Target, a bacterial BlaI/MecI/CopY family transcriptional regulator: MKPRSHLDLSRRERQIMEAVYKLGSATVSDVMAELPDPPSYSAVRAMLGKLEAKGCLEHRQEGPRYLYLAIVPRQEARESALQRLVRTFFDGSTEKAVTALLGMSAGEMTDEELDRLSAVIEEAKKGDK

Starting antibody Fv: VH: EVQLQESGPSLVKPSQTLSLTCSVTGDSITNNLWSWIRKFPGNKLEYMGYIDSDGDALYHPSLKSRISITRDTSKNQYYLQLNSVTTEDTATYYCASDSYDVWGAGTTVTVSS VL: DIVLTQSPATLSVTPGDSVSLSCRASQSVEKMSHWYQQKSHESPRLLIKYANKRMSGIPSRFSGSGSGTDFTLSINSVETEDFGMYFCQQDYSLFATFGGGTKLEIK

Predicted starting complex, target first:
């Protein structure tokens, strides 16, 4: 069982996981409000229960309702998704992926944002070597 | 556009198994939940159960001992089996999508000797 | 099991009349109540979702209201194509349930 990967999830299941990560914690109604063209309440509740059985979510009881939370922390899920994207579309090259992202958005970024990115790169050079 | 169509026998004898097919076009049955609903003479609607995107089914407790919902992803079809039918199972049977906004045309099944 | 009670069982009206159909739930379903129309020999057609959200292609003379346990479907100026059965449905609980229906018929 590999509860950390979005690769084994259906389109709707991925949308639900993204909604829970965005919200931090979510009721069935909260998830429905985040989905494009949401399915029925009973369908969303069923999918949330199934994701819990798959080890992707857990719940807490908040009064009469369940509050769902992702088991895998947002940072770890983000890292897994990025690794798949880099492997699939950039031949495993982090440089190619970062270059592509900057090419897509550099004209939209402020000098301050670019300076912060430069600082992150400089910090990485110290830590990895 | 999603479309659903039921097929199967219109007449079943008491104590036999009712078997119906729902053919789905316009979406993969692995992407959604799919339901069976029936309408009795006198216009009473009863929810029977669903099959989820993993192929796992959930059944209304009143039918749990007699009902089976399965699928064949290669044919994009899901199925209803209702065992040990009686005349009280005479109804129009509908398949429906997970939002209940798309329904099949319905198929009327009479249980009679 | 959440019981939905529809009233009246039958409404006899003349085209042009305005009507209201009631659906009462045995416990709160929040806004998870929906309205369907079913004409003779047709499958149910979803009119209103989540108590008050009219589906695409449904005429504006149909409207829904309510929350919790009491829900209303209103039809302003009934047209001849509106005659038929109307059902409310909830899917708040694990297993959806339907009301017994209201028959809208020509007077």
């Amino acid at each position: 069982m590999k509860p950390r990967s979005h690769l084994d999830l259906s389109r709707r299941e991925r949308q639900i996981m993204e909604a829970v990560y965005k919200l931090g914690s979510a009721t069935v109604s909260d998830v429905m409000a985040e989905l494009p063209d949401p399915p029925s309440y009973s369908a969303v509740r069923a999918m949330l229960g199934k994701l819990e059985a798959k080890g992707c979510l857990e719940h807490r009881q908040e009064g009469p309702r369940y509050l769902y939370l992702a088991i895998v922390p947002r940072q770890e899920a983000r890292e897994s998704a990025l690794q798949r994207l880099v492997r699939t579309f950039f031949d495993g090259s982090t440089e190619k992926a970062v270059t592509a992202l900057l090419g897509m958005s550099a004209g939209e970024m402020t000098d301050e944002e670019l300076d912060r990115l430069s600082a992150v790169i400089e910090e990485a050079k110290k830590g990895d070597k | 556009e999603v479309q659903l169509q039921e097929s199967g026998p219109s007449l079943v004898k008491p104590s036999q198994t009712l078997s119906l097919t729902c053919s789905v076009t316009g979406d993969s049955i692995t992407n959604n939940l799919w339901s069976w609903i029936r309408k009795f003479p006198g216009n009473k609607l009863e929810y029977m159960g669903y099959i989820d995107s993993d192929g796992d089914a959930l059944y209304h407790p009143s039918l749990k001992s007699r009902i089976s919902i399965t699928r064949d992803t290669s044919k994009n079809q899901y199925y209803l089996q209702l065992n040990s039918v009686t005349t009280e199972d005479t109804a129009t049977y509908y398949c429906a999508s997970d939002s209940y906004d798309v329904w099949g045309a319905g198929t009327t099944v009479t249980v009679s000797s | 099991d959440i019981v939905l009670t529809q009233s009246p069982a039958t409404l006899s009206v003349t085209p042009g009349d305005s009507v209201s159909l009631s659906c009462r739930a045995s416990q709160s379903v929040e806004k998870m109540s929906h309205w369907y129309q079913q004409k003779s020999h047709e499958s149910p057609r979803l009119l209103i979702k989540y108590a008050n959200k009219r589906m695409s292609g449904i005429p504006s003379r149909f409207s829904g209201s309510g929350s919790g346990t009491d829900f209303t479907l209103s039809i302003n100026s009934v047209e001849t194509e509106d005659f038929g059965m109307y059902f409310c449905q909830q899917d708040y609980s694990l297993f959806a349930t339907f009301g017994g229906g209201t028959k809208l018929e020509i007077k």

The site spans a stretch of the target from Ser10 to Glu13 and a loop and helix from Pro38 to Lys54, with a few neighbors. Binder residues are marked HC (heavy chain) or LC (light chain) and numbered sequentially along each chain, while unmarked residues belong to the target. All structures and outcomes here are model predictions, untested in the lab.

The starting Fv, which the model cannot place confidently on the target, is the current lead.

## Heavy loops and LC 93

What happens when HC L33T, S53K and D98G join LC S93A? The predicted effect is negative. The substitutions touch all three heavy CDRs and CDR-L3, but neither design docks convincingly, so contacts offer no explanation.

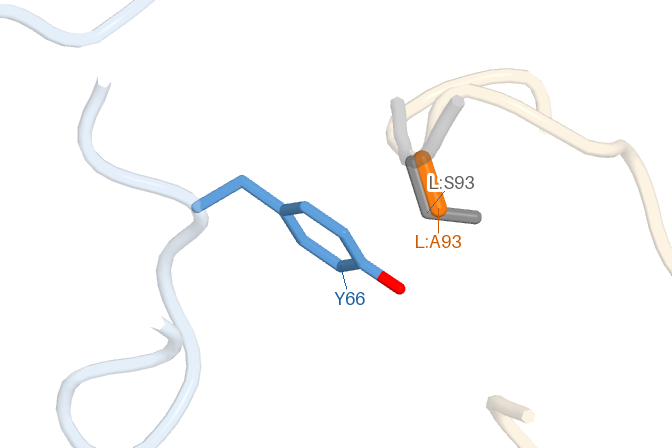
LC S93A near target Tyr66, overlaid on the candidate's pose, with the old side chain gray, the new one orange and the target blue. In every panel, a dashed line is a polar contact in that particular model; the text follows the consensus of the predictions, so the two can differ.

## Removing two aspartates

How does HC D56T fare with LC Y50R, D91Y and S93N? Computed binding goes down. The candidate trades two acids in CDR-H2 and CDR-L3 for neutral residues and adds a base in CDR-L2. Its placement remains too uncertain to say which change matters.

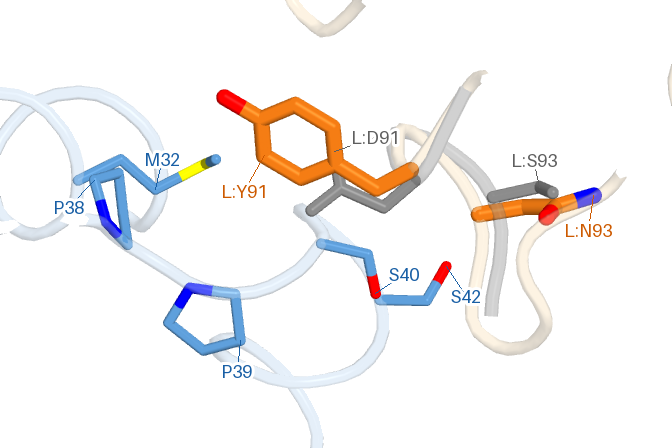
LC D91Y and S93N, overlaid near target Met32, Pro38, Pro39, Ser40 and Ser42.

## An acid and a ring

Do HC S99D and LC E30F help? By the model, this candidate is less likely to bind. CDR-H3 gains an acid and CDR-L1 swaps one for an aromatic ring, again with no reliable pose to interpret.

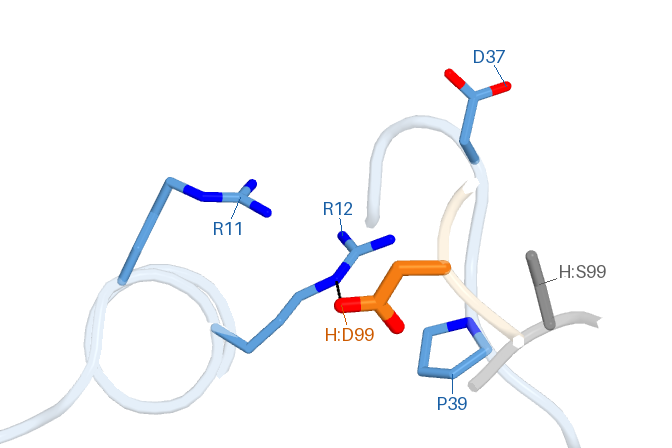
HC S99D, overlaid near target Arg11, Arg12, Asp37 and Pro39.

## HC 53 and LC 32

What about HC S53D with LC M32V? Computed binding goes up sharply, and this candidate becomes the current lead.

A defined pose now emerges. HC Asp53 in CDR-H2 lies against Arg12 and hydrogen-bonds to its backbone, while LC Val32 in CDR-L1 rests on Tyr41. A short acid plausibly suits this arginine-rich patch, and valine offers the ring a compact nonpolar surface. Because they arrive together, neither can take sole credit.

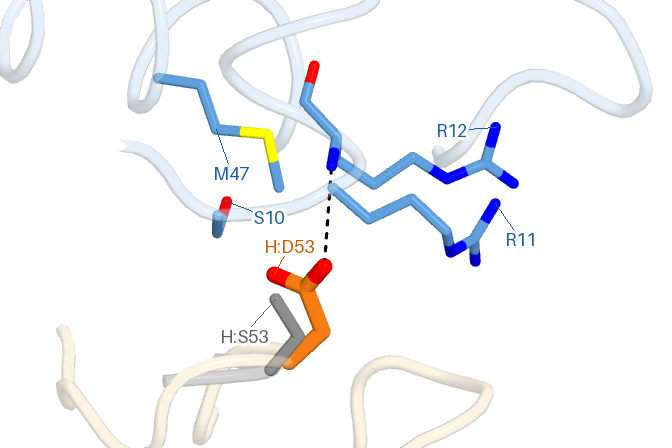
HC S53D, overlaid near target Ser10, Arg11, Arg12 and Met47.

## Leucine and glycine

Can the current lead take HC D56L and LC Y92G? The pair is predicted to be severely damaging, and the pose dissolves.

HC Asp56 forms a salt bridge with Lys50 that leucine cannot make. LC Tyr92 leans on Tyr41, and its backbone hydrogen-bonds to Arg45. Glycine removes the ring and may loosen CDR-L3, so either substitution could be responsible.

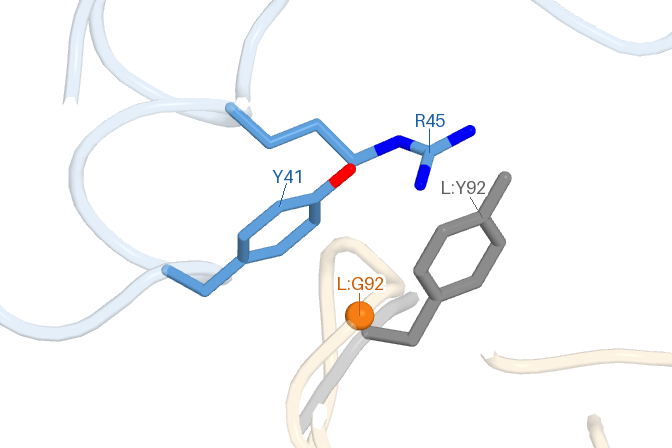
LC Y92G, overlaid on the current lead's pose beside target Tyr41 and Arg45.

## Shifting a charge

What follows from HC N31D and D98S? They are predicted to be tolerated, with little net change, and the current lead stays.

In CDR-H1, HC Asn31 only grazes Arg11, whereas the aspartate's backbone hydrogen-bonds to it. In CDR-H3, HC Asp98 bonds to the backbone of Ser40, and serine keeps a link to that residue through its own backbone. Elsewhere, HC Asp53 gains a bond to Ser10 and HC Tyr100 meets Ser40, but LC Leu94 leaves Arg45. These shifts seem to balance.

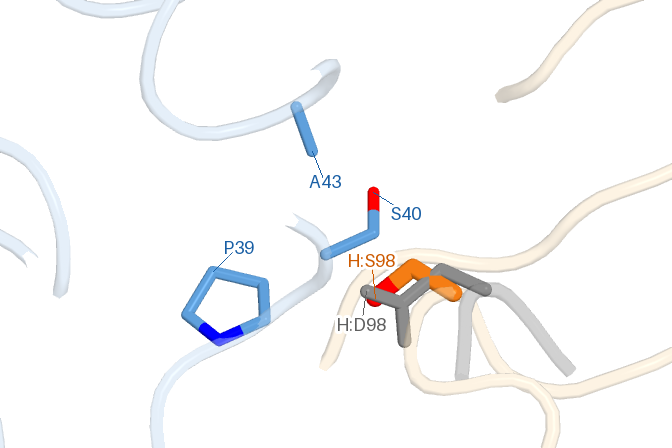
HC D98S with target Pro39, Ser40 and Ala43.

## Longer side chains

How do HC D53E and LC D91M compare? The predicted effect is negative.

HC Glu53 keeps the charge but loses the hold on Arg12, merely brushing Met47. LC Asp91 hydrogen-bonds with both Tyr41 and Ser42, while methionine only rests against Ser42. New packing on Ala43 and Ala46 apparently cannot replace these short polar links.

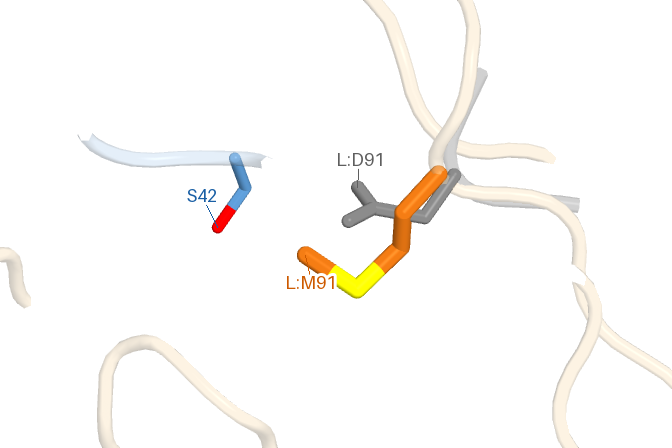
LC D91M, overlaid beside target Ser42.

## Glutamate in different company

And if HC D53E comes with LC V32M, M55E and L94P? Computed binding goes down.

HC Glu53 hardly reaches Arg12. LC Met32 still meets Tyr41, and LC position 55 makes no lasting contact either way. LC Pro94 keeps leucine's contact with Arg45 but not Ala46. The heavy chain gains packing on Ala43 and Ala46 while losing contacts with Ser10, Ser40 and Met47. Two setbacks with glutamate suggest that length matters at HC 53, though neither isolates it.

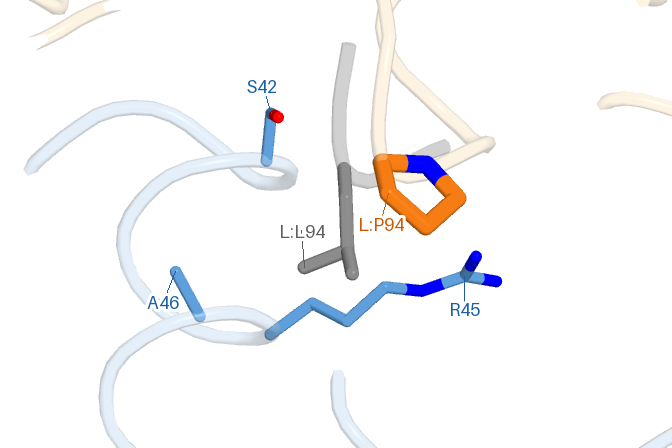
LC L94P with target Ser42, Arg45 and Ala46.

## Valine and phenylalanine

What do HC L33V and D56F do together? The model finds this candidate less likely to bind.

HC Leu33 reaches Met47, but the shorter valine has no stable partner. HC Phe56 lies against Lys50 in place of the salt bridge, and HC Asp98 loses its bond to Ser40. Both nonpolar reach and polar pairing are reduced.

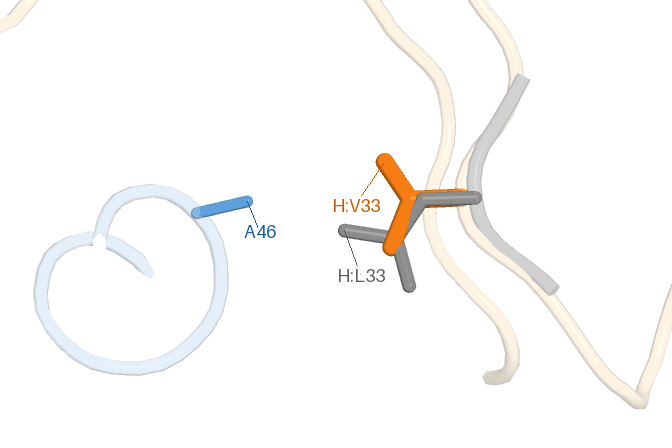
HC L33V, overlaid near target Ala46.

## Two leucines shortened

What if HC L33V is paired with HC L58V? The predicted effect is strongly negative.

HC Val33 only skims Ala43 and Met47, HC Val58 loses leucine's faint touch on Ala46, and LC Leu94 comes away from Arg45 and Ala46. New polar links to Ser10 and Lys54 do not compensate. The helix's nonpolar face seems to need leucine's reach.

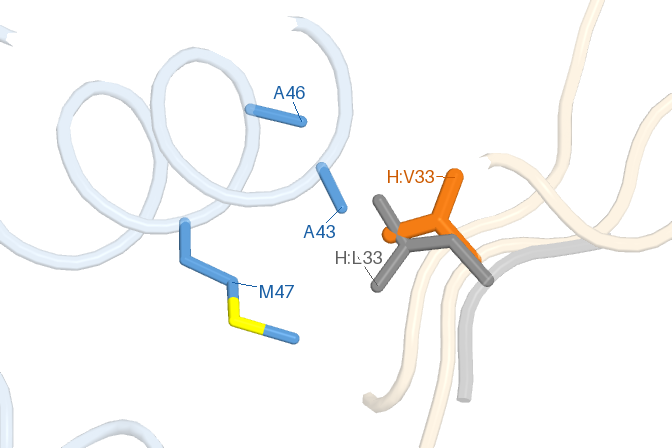
HC L33V, overlaid near target Ala43, Ala46 and Met47.

## Glutamine and phenylalanine

How does HC D56F fare alongside HC N31Q? Computed binding is essentially unchanged, so the current lead stays.

HC Gln31 bonds to Arg11 through both backbone and side chain, while HC Phe56 gives up the salt bridge and scarcely meets Lys50. Either the gain offsets the loss or that bridge is dispensable. This also casts some suspicion on HC L33V in the earlier pairing with D56F.

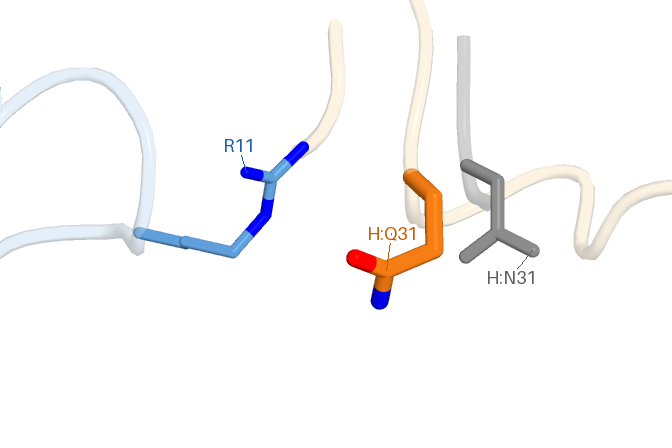
HC N31Q with target Arg11.

## Changes across the interface

What comes of HC L33Q, D53A and D98N with LC L94W? Computed binding falls steeply, and no dependable pose remains.

Glutamine puts a polar group where leucine meets Met47, alanine cannot make the side-chain bond to Arg12, and asparagine removes the charge near Ser40. Tryptophan may crowd Arg45 and Ala46, where LC Leu94 sits. The blame cannot be divided.

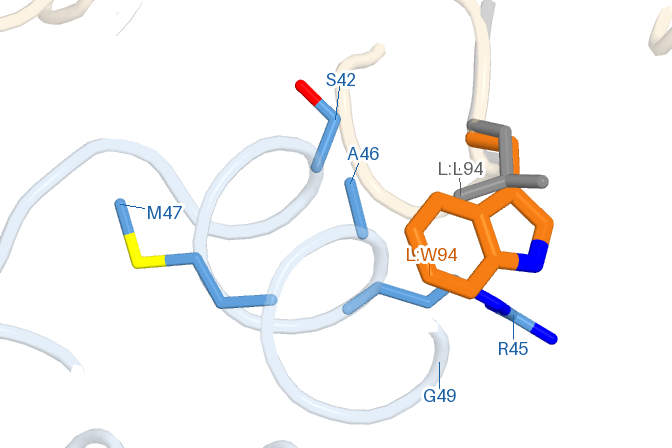
LC L94W, overlaid on the current lead's pose near target Ser42, Arg45, Ala46, Met47 and Gly49.

## Aromatics and a lysine

How does the model respond to HC L33K, Y50W and D98Y with LC D91F? They are predicted to be very damaging, and the binder loses its defined placement.

Lysine brings charge to the Met47 contact, and tryptophan enlarges the ring resting on Ala43. Bulky aromatics also replace two aspartates that hydrogen-bond along Ser40 to Ser42. Crowding and lost bonds are both plausible causes.

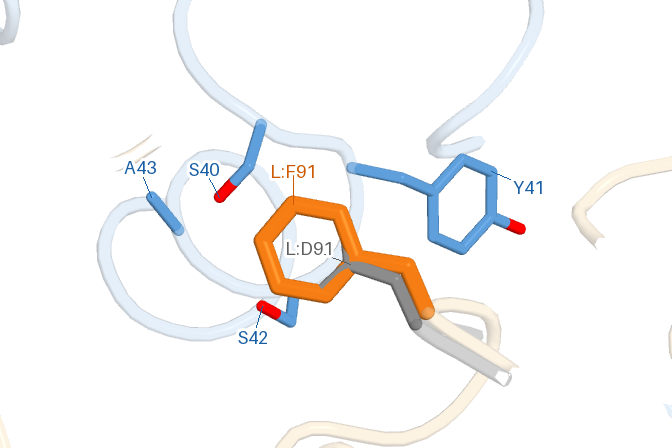
LC D91F, overlaid on the current lead's pose near target Ser40, Tyr41, Ser42 and Ala43.

## CDR-H1 and LC 94

What about HC T30A, N31L and N32D with LC L94E? The set is predicted to be advantageous, and it becomes the current lead.

HC Asp32 forms a salt bridge with Arg12, where asparagine had no steady contact. HC Leu31 packs along Arg11 and bonds to it through the backbone, while HC position 30 stays out of contact. HC Leu33 now also meets Arg12, and HC Asp53 adds bonds to Ser10 and Arg11.

LC Glu94 gives up leucine's packing and only brushes Ser42 and Arg45. The gain therefore probably comes from the arginine patch, although no substitution is isolated.

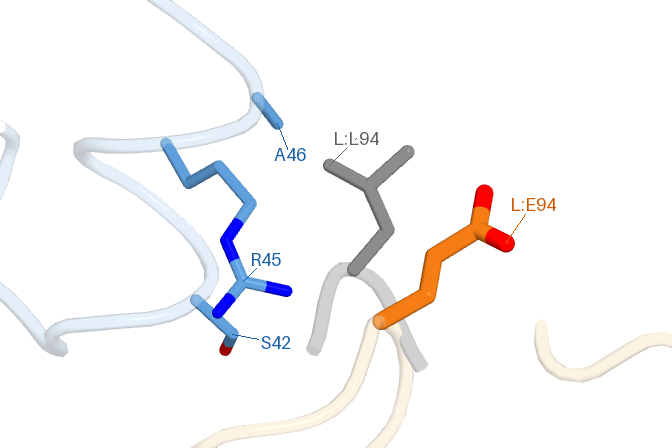
LC L94E with target Ser42, Arg45 and Ala46.

## Changing the rings

Do HC Y50F and LC V32W make a difference? The predicted effect is neutral, and neither is carried forward.

HC Phe50 rests on Ala43 as tyrosine does, suggesting that the hydroxyl is optional. LC Trp32 keeps Tyr41 and extends to the target's Ser29 and Met32. LC Asp91, however, gains packing on Ser40 while losing side-chain bonds to Ser42, which may cancel the benefit.

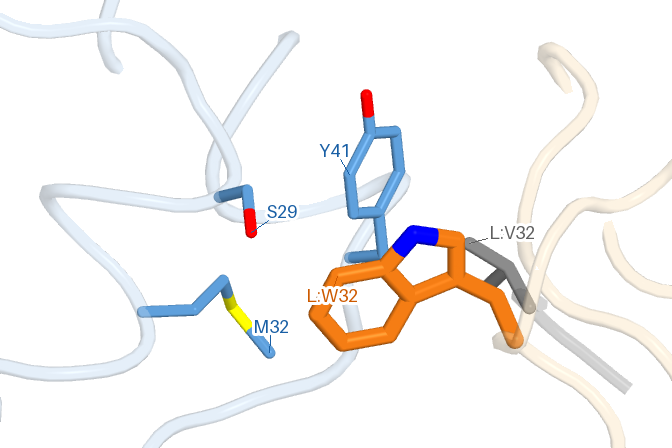
LC V32W with target Ser29, Met32 and Tyr41.

## What the target wants

The best design overall carries HC T30A, N31L, N32D and S53D with LC M32V and L94E. Its predicted binding is far better than the start's, with moderate confidence in the interface.

Final sequence: VH: EVQLQESGPSLVKPSQTLSLTCSVTGDSIALDLWSWIRKFPGNKLEYMGYIDDDGDALYHPSLKSRISITRDTSKNQYYLQLNSVTTEDTATYYCASDSYDVWGAGTTVTVSS VL: DIVLTQSPATLSVTPGDSVSLSCRASQSVEKVSHWYQQKSHESPRLLIKYANKRMSGIPSRFSGSGSGTDFTLSINSVETEDFGMYFCQQDYSEFATFGGGTKLEIK

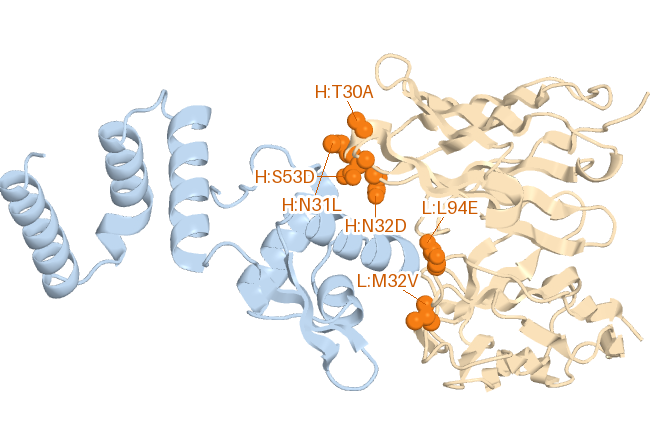
The final complex, with the target pale blue, the binder pale orange and side chains that differ from the start as orange spheres.

The predictions favor short acids facing the target's basic patches. HC Asp32 and Asp53 hold the Ser10 to Arg12 stretch, helped by packing from HC Leu31. HC Asp52, Asp54 and Asp56 surround Lys50, with HC Asp54 also reaching Lys54, though it sits close to the like charge of Glu13.

Along Ser40 to Ser42, the model prefers small hydrogen-bonding residues: aspartate at LC 91, and aspartate or serine at HC 98. Nonpolar contacts complete the interface, with HC Leu33 on Met47, a tyrosine or phenylalanine at HC 50 on Ala43, and LC Tyr92 and Val32 on Tyr41. LC 32 also appears to have room for tryptophan.

The changes to avoid, all judged in combinations, are shortening HC Leu33 or making it polar, replacing HC Asp53 even with glutamate, removing the LC Tyr92 ring, and putting bulky side chains at LC 91 or HC 98.